Mutating a nanobody against a Saccharothrix IPT/TIG domain-containing protein

Target: MSQAPLSAPPIVAAFSSTAAPPSAAHLAAHPVAGQAGGEVRLSGEGFPAHGRVVFTFHGRPVGDTTADAVGRFAEVPVRVPESFGDAAPGTRFAIGATSGPVSAETRFVLTR

Starting nanobody: EVQLVESGGGLVQAGGSLRLSCVASGITISGLILAWYRQPPGNERDWVATIKGESTYYADSVKGRFTVSRDNAKNTLYLQMNSLEPEDTATYYCWDITHYIWGQGTLVTVSS

Predicted starting complex, target first:
Amino acid sequence: MSQAPLSAPPIVAAFSSTAAPPSAAHLAAHPVAGQAGGEVRLSGEGFPAHGRVVFTFHGRPVGDTTADAVGRFAEVPVRVPESFGDAAPGTRFAIGATSGPVSAETRFVLTR
Amino acid sequence: EVQLVESGGGLVQAGGSLRLSCVASGITISGLILAWYRQPPGNERDWVATIKGESTYYADSVKGRFTVSRDNAKNTLYLQMNSLEPEDTATYYCWDITHYIWGQGTLVTVSS
């Protein structure tokens, strides 16, 4: 470690595991913009090994996968729900991935 | 070990209201991503609402009429359904997205 301060959080009295630690998981979407009904491929890391991962689009579940032995998944296809086709182009939505206590989000921009 | 049990369904006339409950056991619901789905007779399960933290999300067909909420002290997820229509007739399920666990469902019948 180094530093100038490398980041250890300060010790706060009386807590250990009562607050959930920040997630280290990462989620990426390809493409990061598209139409309702279009395919988006999701990749991630830092999820529980062999854990079921559920994907959401603006809170609506859109698919799932199982993370591999090292907590990763790659290029999992999901579809943007057709019901979002009425949103204005340029609207930003969160795509989420959740497995047990671990979650991550990324942005997706609706186009025409 | 983890169980979700829905209740509060029944027969109600159009324009009426019901509140559904989903009581969790074996897990604490705070911090979970939870959803309501419904399955109309002869049809697939349709997404109704999601709660994640303090954020709520709704299908277009129920916005303004249904409200999802949770009471962490009672370990219970709620769906308040107002202005019910015959098209709301379905078996309603709660879903713990975090642990990929479904409840057994509660039947709502809306008569005209």
């Amino acid at each position: 470690m180094s530093q100038a301060p490398l980041s250890a959080p300060p010790i706060v009295a009386a807590f250990s595991s009562t607050a959930a630690p920040p997630s280290a998981a990462h989620l990426a979407a390809h493409p990061v913009a598209g139409q309702a009904g279009g395919e988006v491929r999701l990749s991630g890391e830092g999820f529980p090994a062999h854990g079921r991962v559920v994907f959401t689009f603006h809170g609506r579940p859109v698919g799932d996968t199982t993370a591999d032995a090292v907590g990763r998944f790659a290029e999992v296809p999901v579809r943007v729900p057709e019901s979002f086709g009425d949103a204005a182009p340029g609207t930003r939505f969160a795509i989420g991935a959740t497995s047990g206590p671990v979650s991550a989000e990324t942005r997706f921009v609706l186009t025409r | 070990e983890v169980q979700l049990v829905e209740s509060g369904g029944g027969l109600v006339q159009a324009g009426g209201s019901l509140r559904l409950s989903c009581v969790a056991s074996g897990i604490t619901i705070s911090g979970l991503i939870l959803a309501w789905y419904r399955q109309p007779p002869g049809n697939e399960r349709d997404w109704v609402a999601t709660i994640k933290g303090e954020s709520t999300y709704y299908a277009d067909s129920v916005k303004g009429r249904f409200t999802v909420s949770r009471d962490n002290a009672k370990n219970t997820l709620y769906l308040q359904m107002n202005s019910l229509e015959p098209e709301d007739t379905a078996t309603y399920y709660c879903w713990d997205i975090t642990h990929y666990i479904w409840g057994q469902g509660t039947l709502v019948t809306v008569s005209s």

The site spans target strands bearing R52, V54, R60, P61, D64 and T98, and loops bearing H58, G59 and G100. Numbering runs sequentially along each chain, without an antibody scheme. All structures and binding outcomes here are computed, not measured. Each variant is compared with the parent, the best design so far.

What do T98S, H99N and Y100F do in the binder's CDR3? T98 lies against target G100, hydrogen-bonding backbone to backbone. H99 has no lasting contact, and Y100 hydrogen-bonds to target R52 and touches V54.

Prediction: The variant is predicted to bind better and becomes the parent. The pose shifts, S98 keeps the backbone bond, N99 grazes G100, and F100 meets target S7, R52, V54 and D64. The ring may sit better without its hydroxyl, but no mutation can be credited alone.

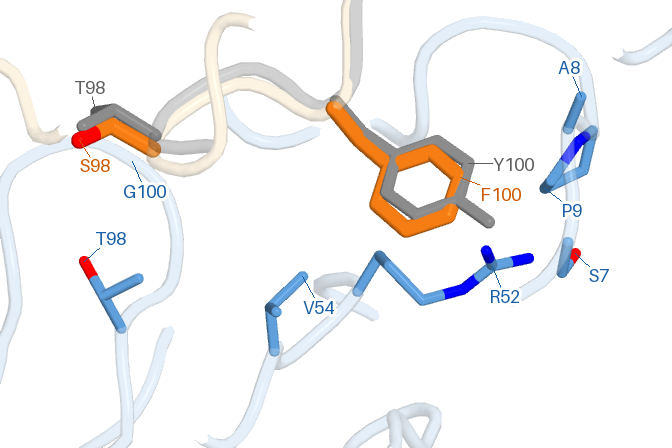
Y100F and T98S near target R52, V54 and G100, with the old binder laid onto the new pose (old side chains gray, new orange, target blue). Dashes in these pictures mark polar contacts in a single prediction; the text follows the consensus of the predictions, so the two can differ.

What follows from T50P, N99M and F100N? T50, in CDR2, touches target G59 and hydrogen-bonds to its backbone, N99 only brushes the target, and F100 lies over R52 and V54.

Prediction: Predicted binding is far weaker, with no reliable pose. Proline cannot donate the hydrogen bond and asparagine lacks the ring, so either could contribute.

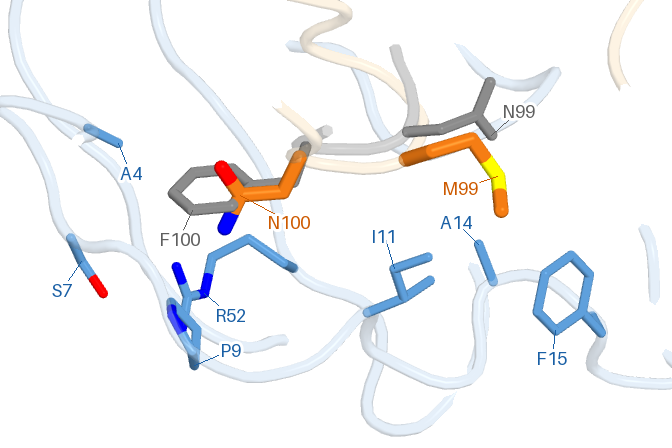
F100N and N99M on the earlier pose, near target S7, P9 and R52.

How does S98N fare alone? Binder S98 holds target G100 only through their backbones.

Prediction: This variant is predicted to bind much more tightly and is the new parent. N98 keeps that bond, adds another to the G100 backbone, and rests against target T98 and G100. Glycine leaves its backbone accessible, which probably suits a short amide side chain.

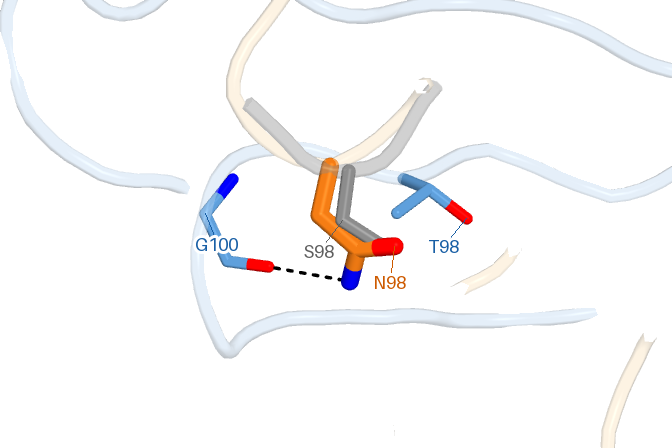
S98N beside target T98 and G100.

What about T50L? The binder's threonine hydrogen-bonds to the backbone of target G59.

Prediction: The variant is far less likely to bind, by the model, and finds no dependable placement. Leucine removes the hydroxyl and adds bulk, suggesting that this spot needs something small and polar.

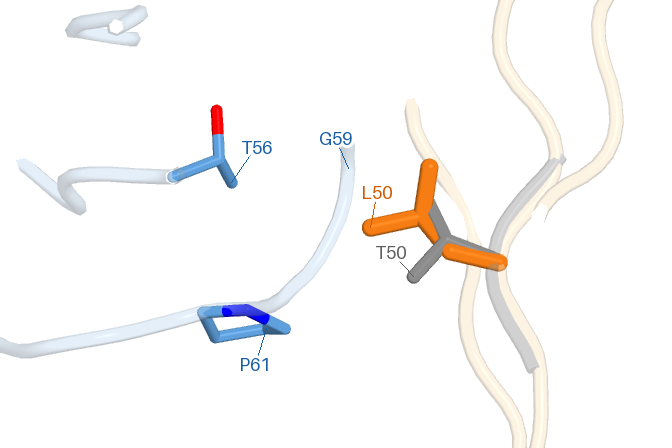
T50L on the earlier pose, near target T56, G59 and P61.

What happens with I97V, N98T and F100I in CDR3? I97 touches target V54 and T98, N98 bonds to G100, and F100 covers R52, V54 and D64.

Prediction: The set is predicted to be strongly deleterious, and the pose is uncertain. Losing the amide and shrinking the nonpolar side chains around it may both matter.

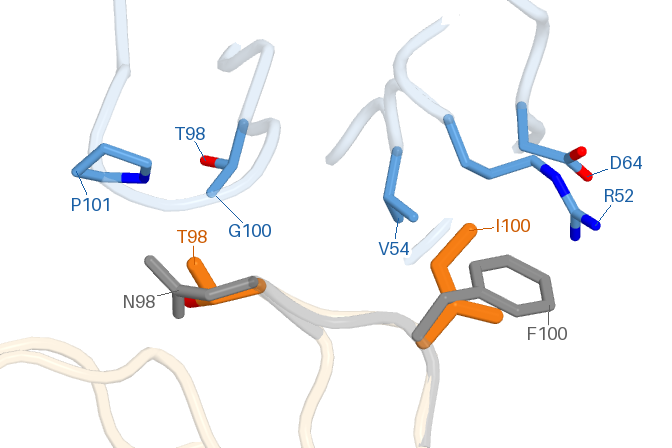
N98T and F100I on the earlier pose, near target R52, V54 and G100.

What do K52N and T56K bring to CDR2? K52 forms a salt bridge with target E105, while T56 makes no persistent contact.

Prediction: Predicted binding is stronger, and both mutations are carried forward. Neither new residue engages the target steadily, so contacts do not explain the gain. The salt bridge appears dispensable.

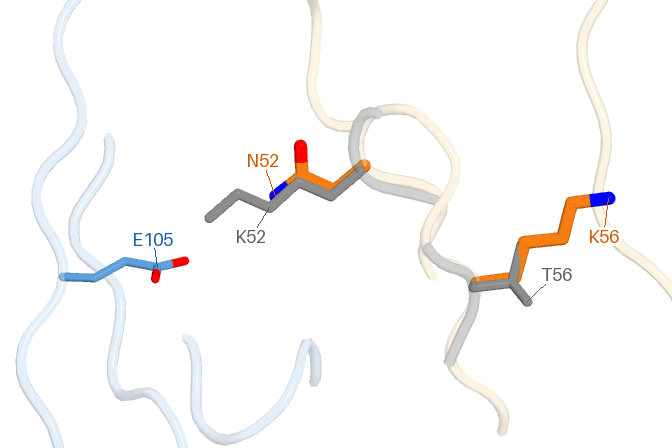
K52N and T56K, shown with target E105.

How does the parent respond to Y57D and N99F? Y57, in CDR2, leans on target H58 and G59, and N99 skims G100.

Prediction: The variant is predicted to bind far worse and cannot be placed reliably. Trading the ring for a small charged group may leave the H58 loop uncovered, though F99 could contribute.

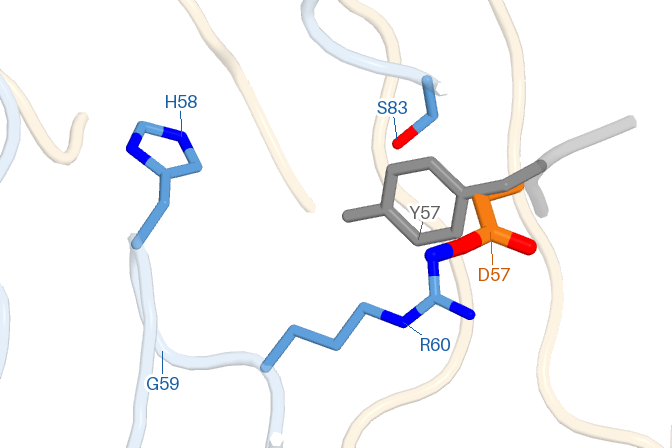
Y57D near target H58, G59 and R60.

What is the effect of F100D? The binder's ring spans target R52, V54 and D64.

Prediction: The mutation is predicted to be deleterious. D100 forms a salt bridge with R52 but loses V54 and D64. The charge pair apparently cannot replace the ring's broad coverage.

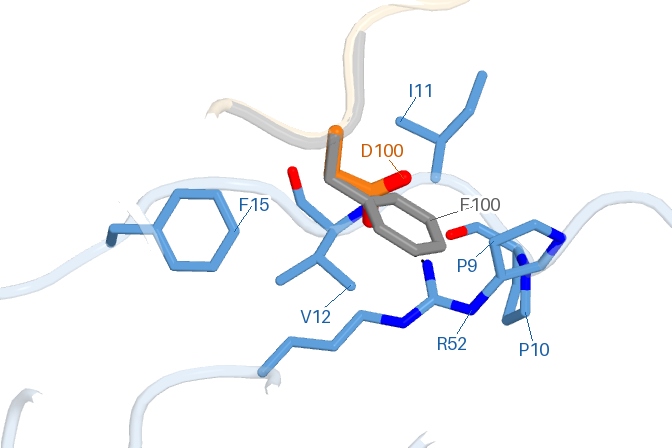
F100D near target P9, F15 and R52, with the old binder laid onto the new pose.

Where do N52K, E54A and N98S lead? Binder N52 and E54 have no stable contacts, while N98 bonds to target G100 and touches T98.

Prediction: The variant is predicted to bind much more weakly. K52 regains E105, A54 stays uninvolved, and binder W47 picks up G59. S98 lacks the side-chain bond to G100, and both it and I97 lose target T98. Given the earlier S98N result, removing asparagine is the likeliest cause.

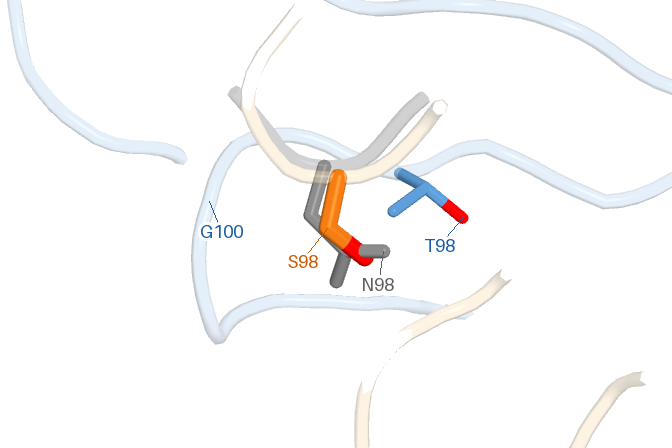
N98S beside target T98 and G100.

What comes of Y57H, I97Y and N99L? Y57 meets target H58 and G59, I97 meets V54 and T98, and N99 is at the fringe of G100.

Prediction: By the model, binding is much less likely, and no convincing pose emerges. Tyrosine might crowd the space beside V54, but the effects cannot be separated.

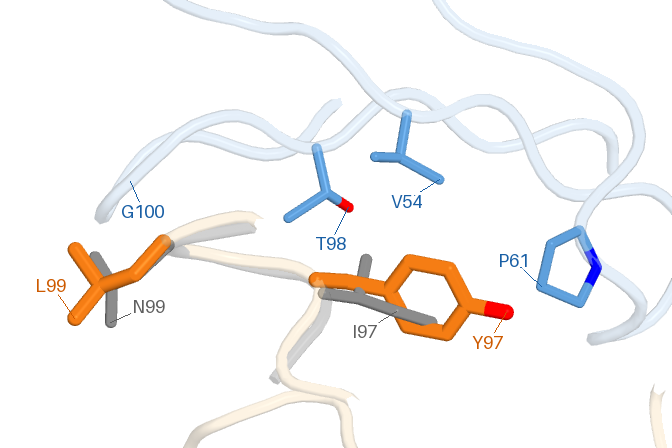
I97Y and N99L on the earlier pose, near target V54, T98 and G100.

How do Y57F, N98Q and F100Y fare together? The original residues engage the target's H58 loop, G100 and the R52 patch, respectively.

Prediction: Predicted binding is much weaker, with no trustworthy pose. Each change is chemically modest, but a longer amide or an altered hydroxyl pattern could upset a close fit.

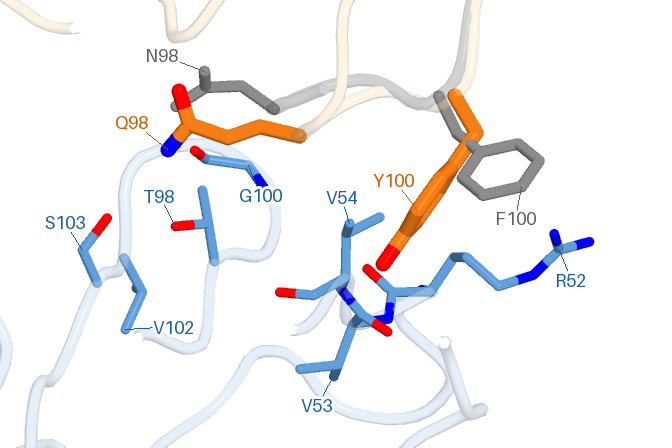
F100Y and N98Q on the earlier pose, near target R52, V54 and G100.

What does Y57T do alone? The binder's tyrosine rests on target H58 and G59.

Prediction: This variant is predicted to bind worse. T57 touches H58 and hydrogen-bonds to its backbone but no longer reaches G59. Covering the loop seems worth more than the new bond.

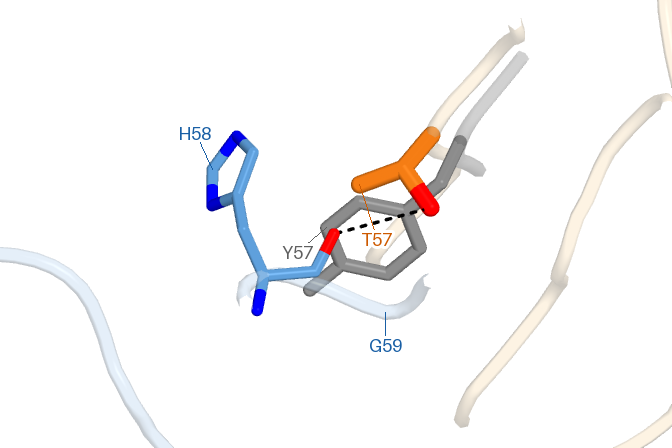
Y57T beside target H58 and G59.

And N98Q alone? Binder N98 touches target T98 and G100, bonding to the latter through both side chain and backbone.

Prediction: The mutation is predicted to be highly deleterious. Q98 still touches T98 and bonds to G100, but the backbone-to-backbone bond disappears, and binder I97 loses target T98. The extra methylene probably pushes CDR3 out of position.

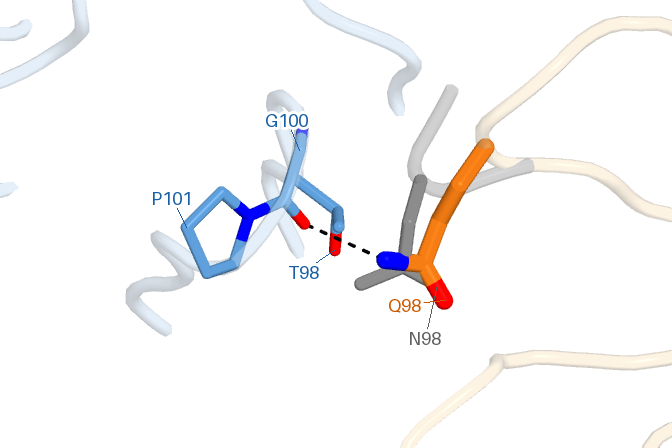
N98Q near target T98, G100 and P101.

What changes with F100L? The binder's phenylalanine contacts target R52, V54 and D64.

Prediction: The variant is predicted to bind more weakly. L100 retains only R52, although binder W47 gains G59. Hydrophobicity alone seems insufficient without the ring's reach.

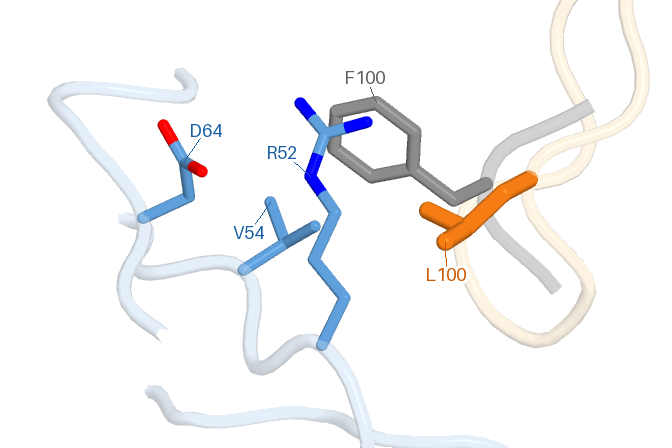
F100L near target R52, V54 and D64.

What results from T28S, K56T and N98S? T28, in CDR1, and K56 have no regular target partners, while N98 engages target T98 and G100.

Prediction: The combination is predicted to bind far worse. S28 and T56 remain uninvolved, and S98 keeps only the backbone bond. This again points to position 98, though reversing T56K may contribute.

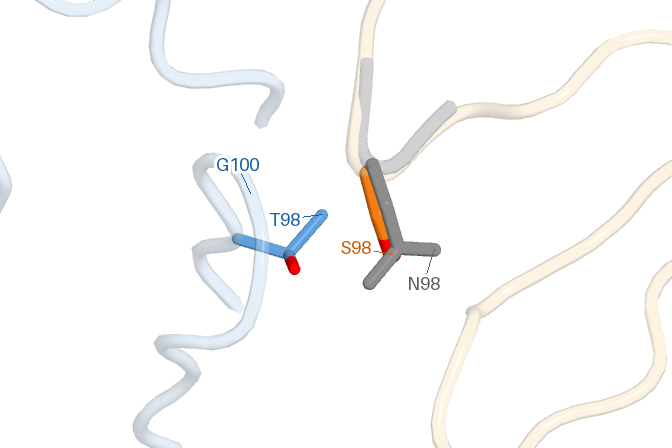
N98S with target T98 and G100.

How do Y57N, N99Q and F100Y affect the parent? Y57 covers target H58 and G59, N99 brushes G100, and F100 lies across R52, V54 and D64.

Prediction: The variant is much less likely to bind, by the model, and its pose is unresolved. Losing the ring at 57 fits the Y57T result, but the other mutations may share responsibility.

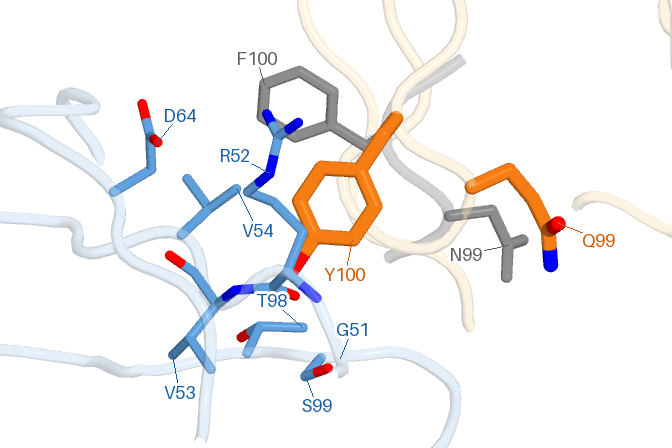
F100Y and N99Q on the earlier pose, near target R52, V54 and D64.

The best design overall differs from the start by K52N, T56K, T98N, H99N and Y100F. It is predicted to bind far better, with a confidently modeled interface.

Final nanobody: EVQLVESGGGLVQAGGSLRLSCVASGITISGLILAWYRQPPGNERDWVATINGESKYYADSVKGRFTVSRDNAKNTLYLQMNSLEPEDTATYYCWDINNFIWGQGTLVTVSS

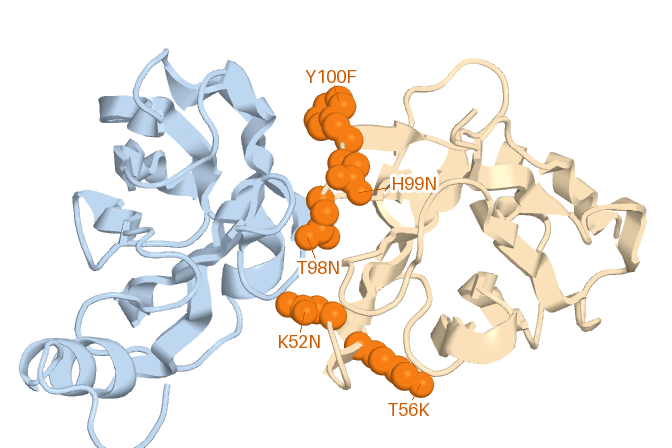
The final complex, with the target pale blue, the binder pale orange and the changed side chains as orange spheres.

What does this target want from a binder? The predictions favor short polar side chains facing its glycine backbones: binder N98 at G100 and T50 at G59. They also favor broad rings, with binder F100 across R52, V54 and D64, and Y57 over H58 and G59. Binder I97 supplies nonpolar contact with V54 and T98, though it is never varied alone. Binder I33, Y37, W47 and W95 complete the interface around target T98, P61, R60 and V54, and remain untested.

The predictions disfavor serine or glutamine at binder position 98, leucine at 50, and giving up the ring at 57 or 100, even for a new hydrogen bond or salt bridge.